# Mutating a Nanobody Against a Melibiose Operon Regulatory Protein

Target, a melibiose operon regulatory protein from Bacillota (possibly a single domain): MSVGHCGRLFMQVLQTTPYEYLINYRIKKSLELLGKEKTTISQIALEVGFNDVSHFIQSFKKRMSITPKQYQKQLFSHQNNIQDI

Starting binder, a 115-residue nanobody: QVQLVESGGALVQPGGSLRLSCAASGFTLSDSIARWYRQAPGKEREWVAGMILISGFTSYEDSVKGRFTISRDDARNTVYLQMNSLKPEDTAVYYCNVIDPYSYWGQGTQVTVSS

Predicted starting complex, target first:
Amino acid sequence: MSVGHCGRLFMQVLQTTPYEYLINYRIKKSLELLGKEKTTISQIALEVGFNDVSHFIQSFKKRMSITPKQYQKQLFSHQNNIQDI
Amino acid sequence: QVQLVESGGALVQPGGSLRLSCAASGFTLSDSIARWYRQAPGKEREWVAGMILISGFTSYEDSVKGRFTISRDDARNTVYLQMNSLKPEDTAVYYCNVIDPYSYWGQGTQVTVSS
């Protein structure tokens, strides 16, 4: 089975290309790391397997509709403050 | 077998409310990213709301902020979209999407807002 044929079967059954699956997996892993203190967005991007921080940010935003930084800030913003960003 | 089933779509008057349900079977939603999309006649599918299930974080498209609320019920393995103050512009087929890390889509449920 060729690589191209495998990709078409993947799309038909799972509605997700192998590349998109990999990106989704990396984005899901980043969610755990974004919850940890003192970890930069650049470090997280590299740790989950992105070569390029901009690509990580765009990929995250495409799936989450906010940036990784915005997510991180909101995740740690819980005290008695009024929620405005 | 993995399945997402949307329900709750109906015909409603402007200003009305509906709650859509997206029930998952064949996998557990707990580590998933849940999203709602909609597609109006003659338009492209657009993102409406999302939820990162592990953290409970939610986000919304600007035109629905303050009117729509995404939520979950872990016991029922279900994600909801509460839609208030509905407008004719909200008329669309609404789709549930879940990423885990496969991307799954439901079949859609029709919401019609008309007098």

The site on the target is mostly helical. It offers a largely hydrophobic patch (Leu31, Met64, Ile66 and Tyr71) and a more polar region (Thr16, Tyr21, Asn24, Lys28 and Arg63). Of the binder's three complementarity-determining loops, CDR2 faces the patch, CDR3 faces the polar region, and CDR1 touches both. Residues are numbered sequentially along each chain, without an antibody numbering scheme.

All structures and binding effects described here are computed estimates, untested by experiment. Each step mutates the current lead, the best design so far, which at first is the starting nanobody.

## Step 1: Phe57Leu

Binder Phe57, in CDR2, rests against target Ile66, Tyr71 and Gln74. Phe57Leu is predicted to make binding about the same, so the current lead is kept. Leucine still reaches Tyr71 and Gln74 but loses Ile66, which suggests that a smaller hydrophobic side chain can do most of the ring's work.

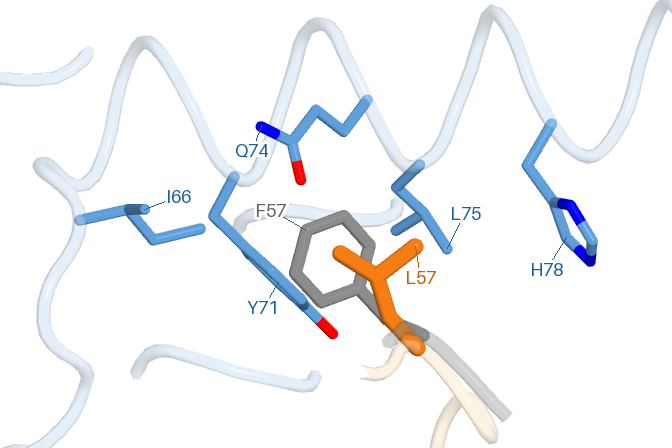
Binder Phe57Leu, with the old side chain in gray, the new one in orange, and target residues including Ile66, Tyr71 and Gln74 in blue. Throughout, dashed lines are the polar contacts of just the one model drawn; the discussion ignores those that don't recur across predictions.

## Step 2: Ile33Gln + Tyr102Thr

Binder Ile33, in CDR1, contacts target Leu31 and Met64, while Tyr102, in CDR3, contacts target Leu14 and Tyr21. The pair renders the binder less potent in the model and is dropped. Gln33 keeps only Met64, and Thr102 only Tyr21. Binder Asp31 also loses its backbone hydrogen bond to target Lys28, and binder Ile99 parts from target Arg63. The polar replacements probably bury less hydrophobic surface, though their effects cannot be separated.

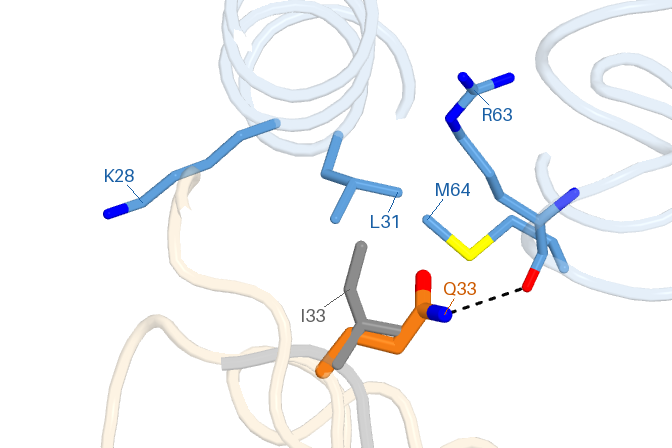
Binder Ile33Gln with target Lys28, Leu31, Arg63 and Met64.

## Step 3: Pro101Glu

In CDR3, Pro101 lies against target Tyr21, Asn24 and Tyr25, and its backbone hydrogen-bonds to Asn24. The Pro101Glu variant is expected to bind worse and is set aside. Glutamate keeps both tyrosines and gains a salt bridge to target Lys28, but loses all contact with Asn24. The new charge pair apparently fails to repay that loss.

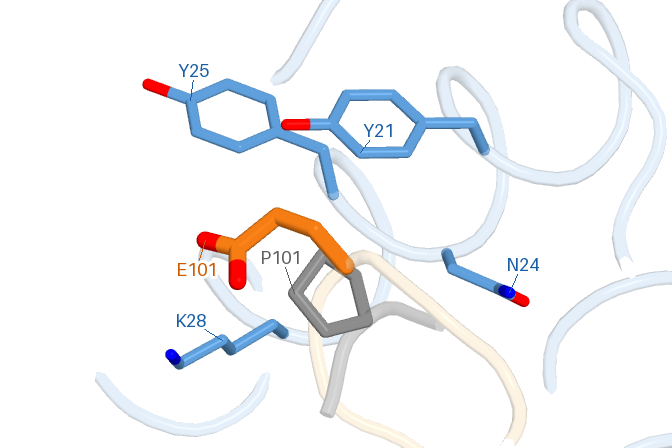
Binder Pro101Glu with target Tyr21, Asn24, Tyr25 and Lys28.

## Step 4: Ile52Val + Asp100Gly

Ile52 of CDR2 sits among target Leu31, Met64 and Tyr71, and Asp100 of CDR3 forms a salt bridge with target Lys28. Together the mutations make predicted binding far weaker, and neither is kept. No reliable bound structure emerges. Trimming a hydrophobic side chain and deleting a charge pair could each contribute.

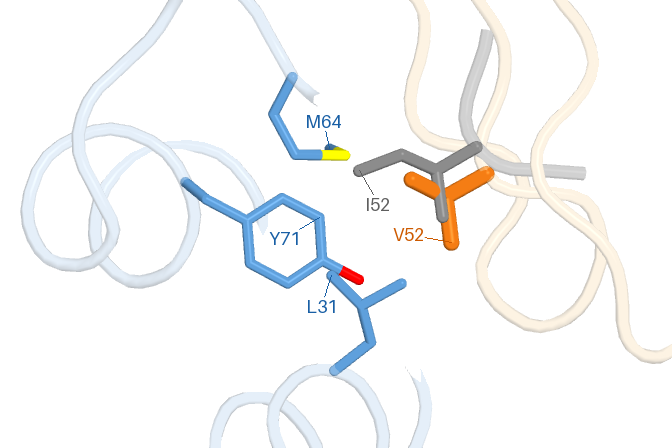
Binder Ile52Val with target Leu31, Met64 and Tyr71.

## Step 5: Arg35Trp + Asp100Trp

Arg35 of CDR1 only grazes target Lys62 and Arg63, while binder Asp100 pairs with target Lys28. The two tryptophans are predicted to render the binder far less potent, so the current lead stands. The new contacts cannot be assigned with confidence. The missing carboxylate is one plausible cause, and crowding by the large rings is another.

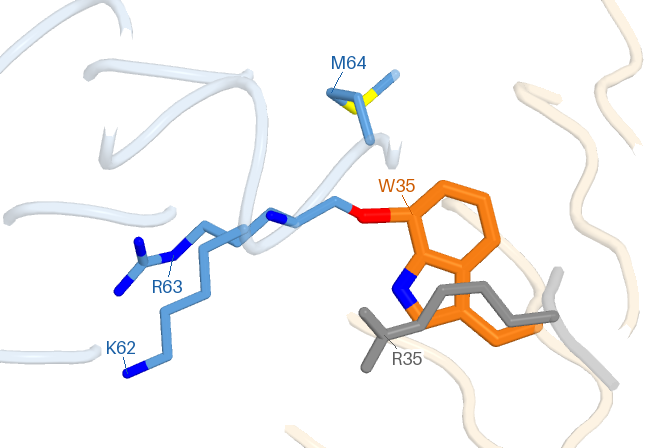
Binder Arg35Trp with target Lys62, Arg63 and Met64.

## Step 6: Ile99Thr + Ser103Thr

Both positions lie in CDR3, where Ile99 leans on target Asn24 and Arg63 and the backbone of Ser103 hydrogen-bonds to target Thr16. The variant is computed to bind far worse and is discarded. Its placement on the target is uncertain. Threonine offers less nonpolar surface at position 99, and its branching might disturb the backbone at 103, but either mutation could be responsible.

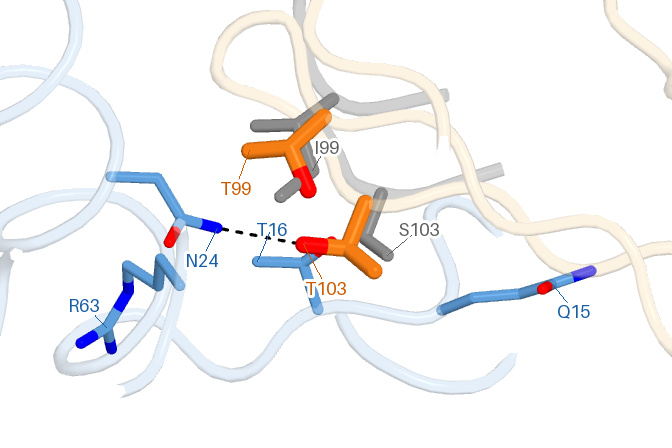
Binder Ile99Thr + Ser103Thr with target Gln15, Thr16, Asn24 and Arg63.

## Step 7: Ser55Leu

Ser55, in CDR2, hydrogen-bonds to target Tyr71. Ser55Leu makes modeled binding much weaker, so serine stays. There is no dependable complex to inspect, but leucine is bulkier and has no hydroxyl group. Even beside a hydrophobic patch, this position seems to call for a small polar residue.

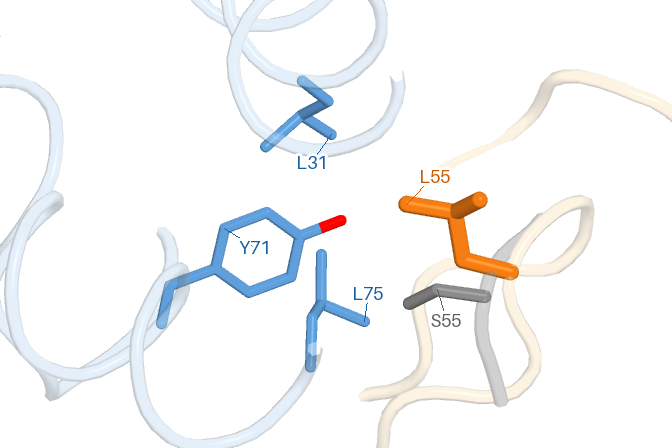
Binder Ser55Leu with target Leu31, Tyr71 and Leu75.

## Step 8: Asp100Tyr + Ser103Gln

In CDR3, Asp100 supplies the salt bridge to target Lys28, and Ser103 the backbone hydrogen bond to target Thr16. The mutations are expected to render the binder far less potent and are not carried forward. The model finds no convincing bound arrangement. Three different replacements of Asp100 now accompany large losses, which points toward its charge, although each comes with a second mutation.

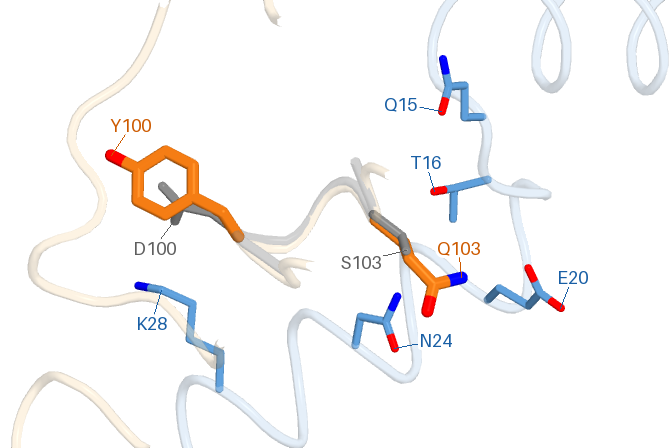
Binder Asp100Tyr + Ser103Gln with target Thr16, Glu20, Asn24 and Lys28.

## Step 9: Asp31Asn + Ser59Arg

Asp31 of CDR1 hydrogen-bonds through its backbone to target Lys28, and Ser59 of CDR2 scarcely reaches target Met64. The variant is predicted to bind about equally well, leaving the current lead in place. Asn31 preserves the backbone bond, which needs no side-chain charge. Arg59 hydrogen-bonds to the backbone of target Ser65 and meets target Ile66, and the binder shifts on the site. That shift, or the cost of ordering a long side chain, may offset the added contacts.

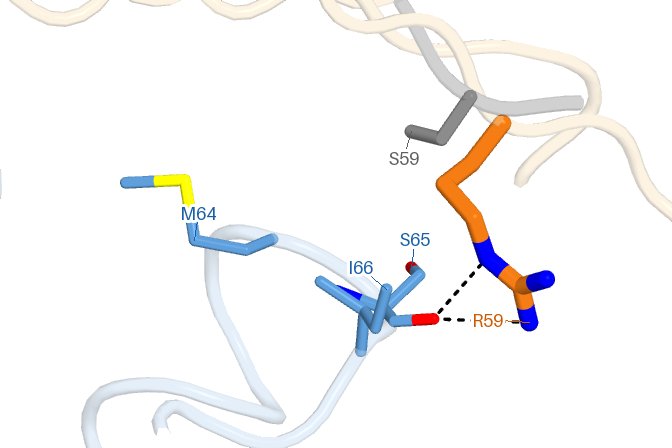
Binder Ser59Arg with target Met64, Ser65 and Ile66.

## Step 10: Ile33Val + Pro101Gly

Binder Ile33 touches target Leu31 and Met64. Binder Pro101 touches target Tyr21, Asn24 and Tyr25, with a backbone hydrogen bond to Asn24. Ile33Val + Pro101Gly makes predicted binding stronger, and this variant becomes the current lead.

Val33 retains only Met64, and Gly101 only the bond to Asn24. Elsewhere, binder Ile54 settles against target Leu31, while binder Asp31 loses its hydrogen bond to target Lys28. The contacts alone do not explain the gain, and neither mutation can take sole credit. Smaller residues may let the loops seat better. Unlike the earlier glutamine and glutamate, these keep position 33 hydrophobic and the Asn24 bond intact.

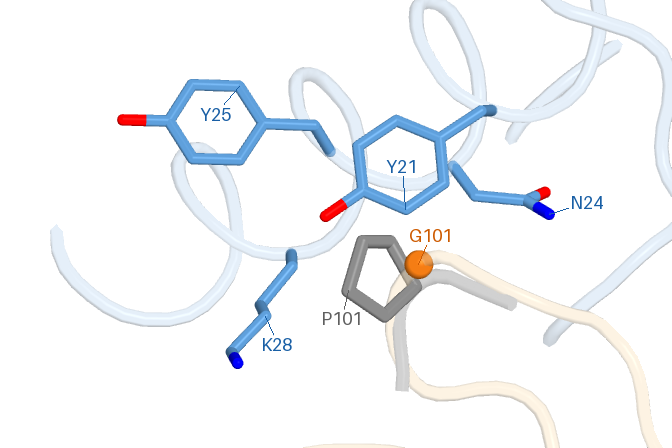
Binder Pro101Gly with target Tyr21, Asn24, Tyr25 and Lys28.

## Step 11: Ile99Ser

In the current lead, Ile99 of CDR3 still lies against target Asn24 and Arg63. Ile99Ser renders the binder far less potent in the model and is rejected. No trustworthy complex results. This single mutation agrees with the threonine variant of step 6, suggesting that nonpolar bulk matters here. Such bulk can suit polar neighbors, since even arginine has a hydrocarbon stem.

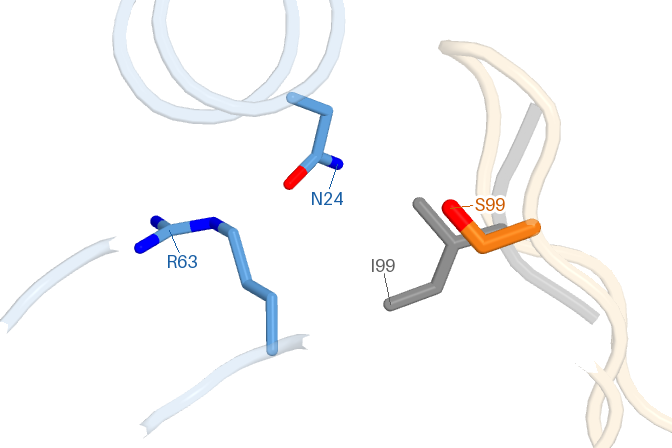
Binder Ile99Ser with target Asn24 and Arg63.

## Step 12: Asp31Asn

Asp31 of CDR1 now simply rests against target Lys28. The Asp31Asn variant is expected to bind about equally well, and aspartate is retained. Asparagine, similar in shape but neutral, makes the same contact. As in step 9, the charge at this position appears to matter little.

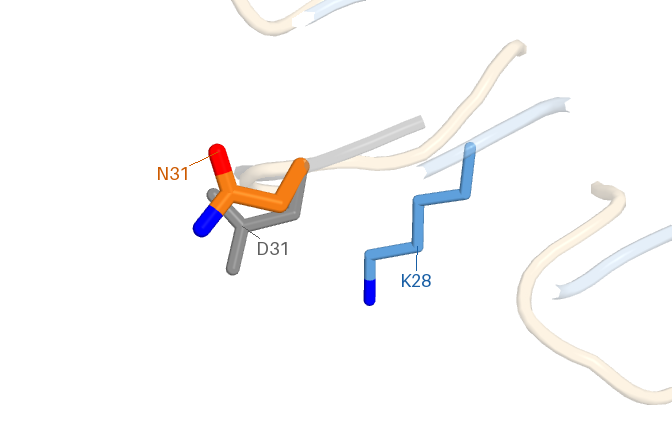
Binder Asp31Asn with target Lys28.

## Step 13: Ser59Thr

Ser59 of CDR2 makes only glancing contact with target Met64 and Ser65. Ser59Thr makes computed binding stronger and joins Val33 and Gly101 in the current lead. Threonine fits against target Ile66, probably extending the hydrophobic contact with its extra methyl group. Arginine also reaches Ile66 in step 9, without a gain, so a compact side chain may be what counts.

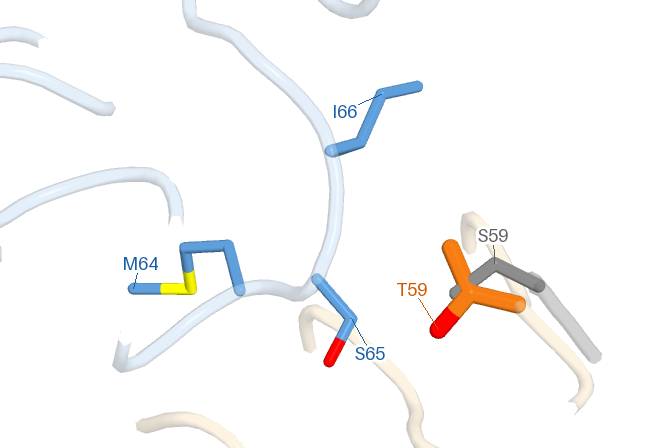
Binder Ser59Thr with target Met64, Ser65 and Ile66.

## Step 14: Ile54Glu + Thr59Glu

In CDR2, Ile54 covers target Leu31 and Thr59 covers target Ile66. The two glutamates are predicted to render the binder far less potent, and the current lead is unchanged. The bound geometry is unresolved. Charged groups are costly to remove from water, and these hydrophobic partners offer no compensation, so either mutation may be at fault.

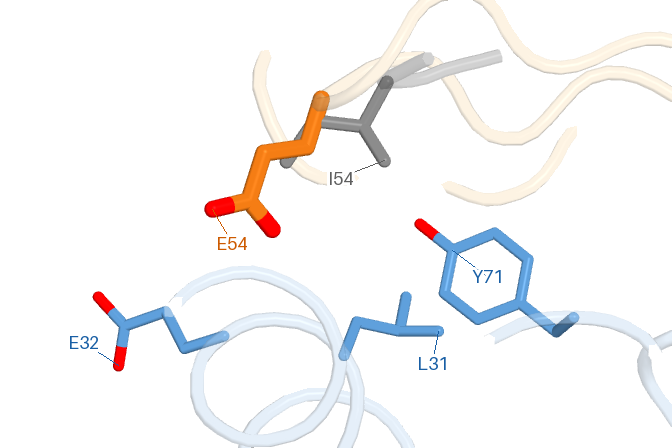
Binder Ile54Glu with target Leu31, Glu32 and Tyr71.

## Step 15: Ser55Asp

Binder Ser55 still holds its hydrogen bond to target Tyr71. The Ser55Asp variant is modeled as binding far worse and is dropped. It cannot be placed reliably on the target. Aspartate can accept hydrogen bonds, so polarity alone seems insufficient. Together with leucine in step 7, this suggests a need for a small, uncharged hydrogen-bonding group.

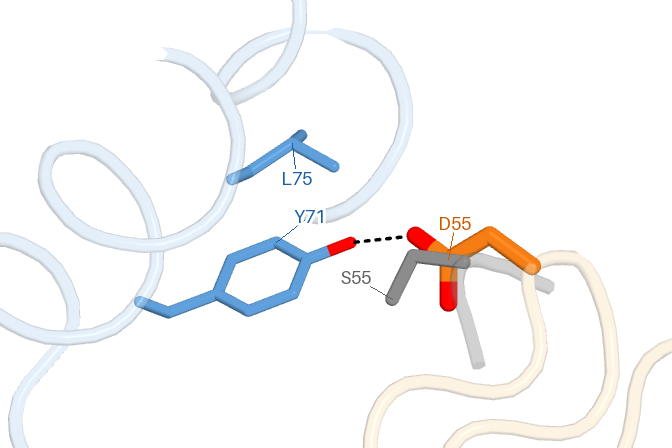
Binder Ser55Asp with target Tyr71 and Leu75.

## Step 16: Ile52Val

Ile52 of CDR2 contacts target Leu31, Met64 and Tyr71. On its own, Ile52Val makes predicted binding far weaker, so isoleucine remains. Valine touches the same residues, but the binder's framework residue Trp47 loses a hydrogen bond to target Ser65, and binder Ile54 leaves Leu31. Removing one carbon may change how the surrounding surface seats. This mutation could also account for much of the loss in step 4, which weakens that step as evidence about Asp100.

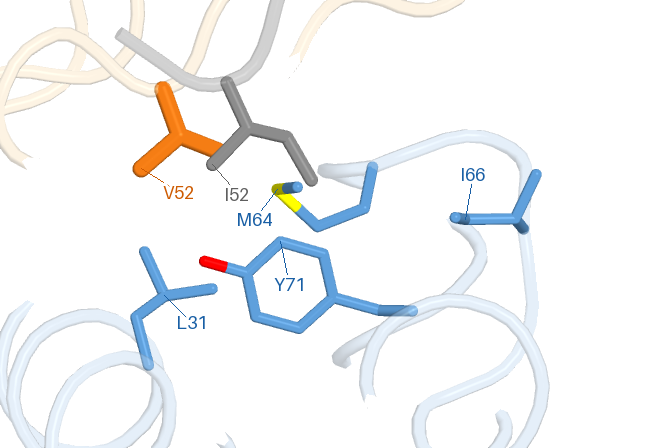
Binder Ile52Val with target Leu31, Met64, Ile66 and Tyr71.

## Step 17: Asp31Asn + Arg35Lys

In the current lead's CDR1, Asp31 touches target Lys28, and Arg35 hydrogen-bonds to the backbone of target Lys62 and Arg63. The pair is expected to render the binder less potent and is not kept. Asn31 only brushes Lys28, and Lys35 bonds to Arg63 alone. Because Asp31Asn by itself changes little, Arg35Lys is the likelier cause. Lysine's amino group probably cannot span the backbone as arginine's broad guanidinium group does.

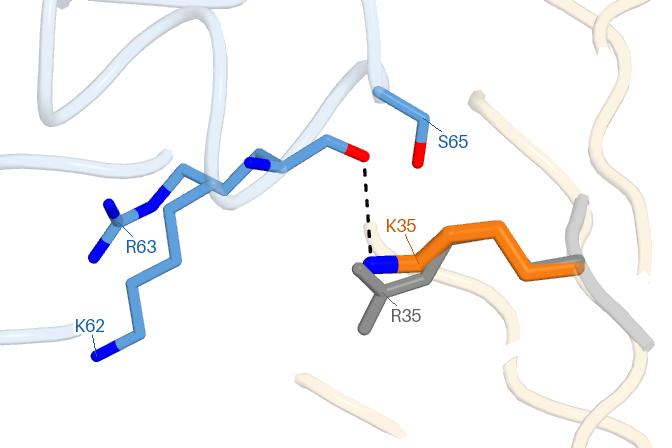
Binder Arg35Lys with target Lys62, Arg63 and Ser65.

## Step 18: Ser55Phe + Asp100Trp

Binder Ser55 hydrogen-bonds to target Tyr71, and binder Asp100 pairs with target Lys28. The variant is predicted to bind far worse and is discarded. No well-defined complex is obtained. Both mutations replace a small polar partner with a large aromatic group, so lost bonds and crowding are plausible causes at either position.

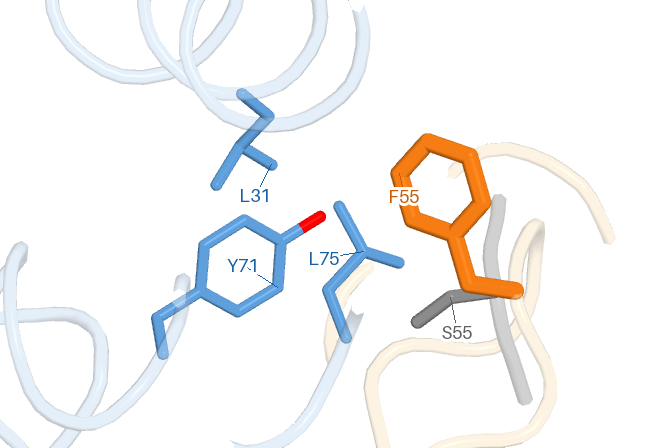
Binder Ser55Phe with target Leu31, Tyr71 and Leu75.

## The final design

The best design is the lead from step 13, carrying Ile33Val + Ser59Thr + Pro101Gly. It is predicted to bind far better than the starting nanobody, and its modeled interface is moderately confident.

Final sequence: QVQLVESGGALVQPGGSLRLSCAASGFTLSDSVARWYRQAPGKEREWVAGMILISGFTTYEDSVKGRFTISRDDARNTVYLQMNSLKPEDTAVYYCNVIDGYSYWGQGTQVTVSS

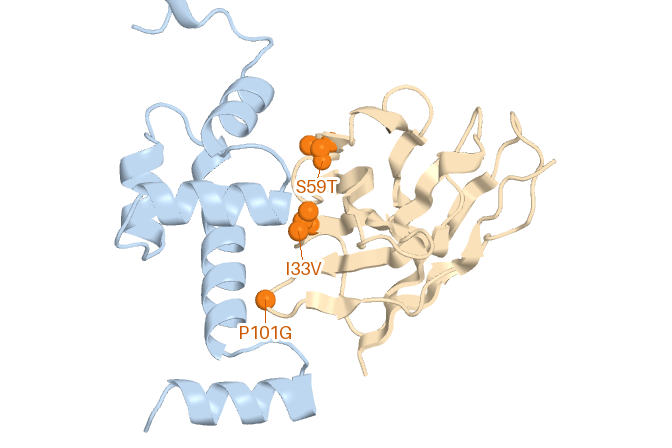
The final complex, with the target in pale blue, the binder in pale orange, and Ile33Val + Ser59Thr + Pro101Gly marked by orange spheres.

## What this target wants from a binder

The predictions favor closely fitted nonpolar groups over target Leu31, Met64, Ile66 and Tyr71. On the binder, that means isoleucine at 52, where even valine falls far short, a compact threonine at 59, phenylalanine or leucine at 57, and probably a hydrophobic residue at 54. Binder Ser55 supplies a small, neutral partner for target Tyr71, while binder Arg35 and Trp47 hydrogen-bond to the stretch from target Lys62 to Ser65.

In CDR3, the models favor nonpolar bulk at 99 and backbone hydrogen bonds from 101 and 103 to target Asn24 and Thr16. Binder Gly101 is favored together with Val33. Aspartate at 100 seems worth keeping opposite target Lys28, although it is never mutated alone, whereas binder position 31 accepts aspartate or asparagine.

The predictions argue against acidic residues facing the hydrophobic patch, bulk or charge at binder position 55, and smaller side chains at 52 or 99.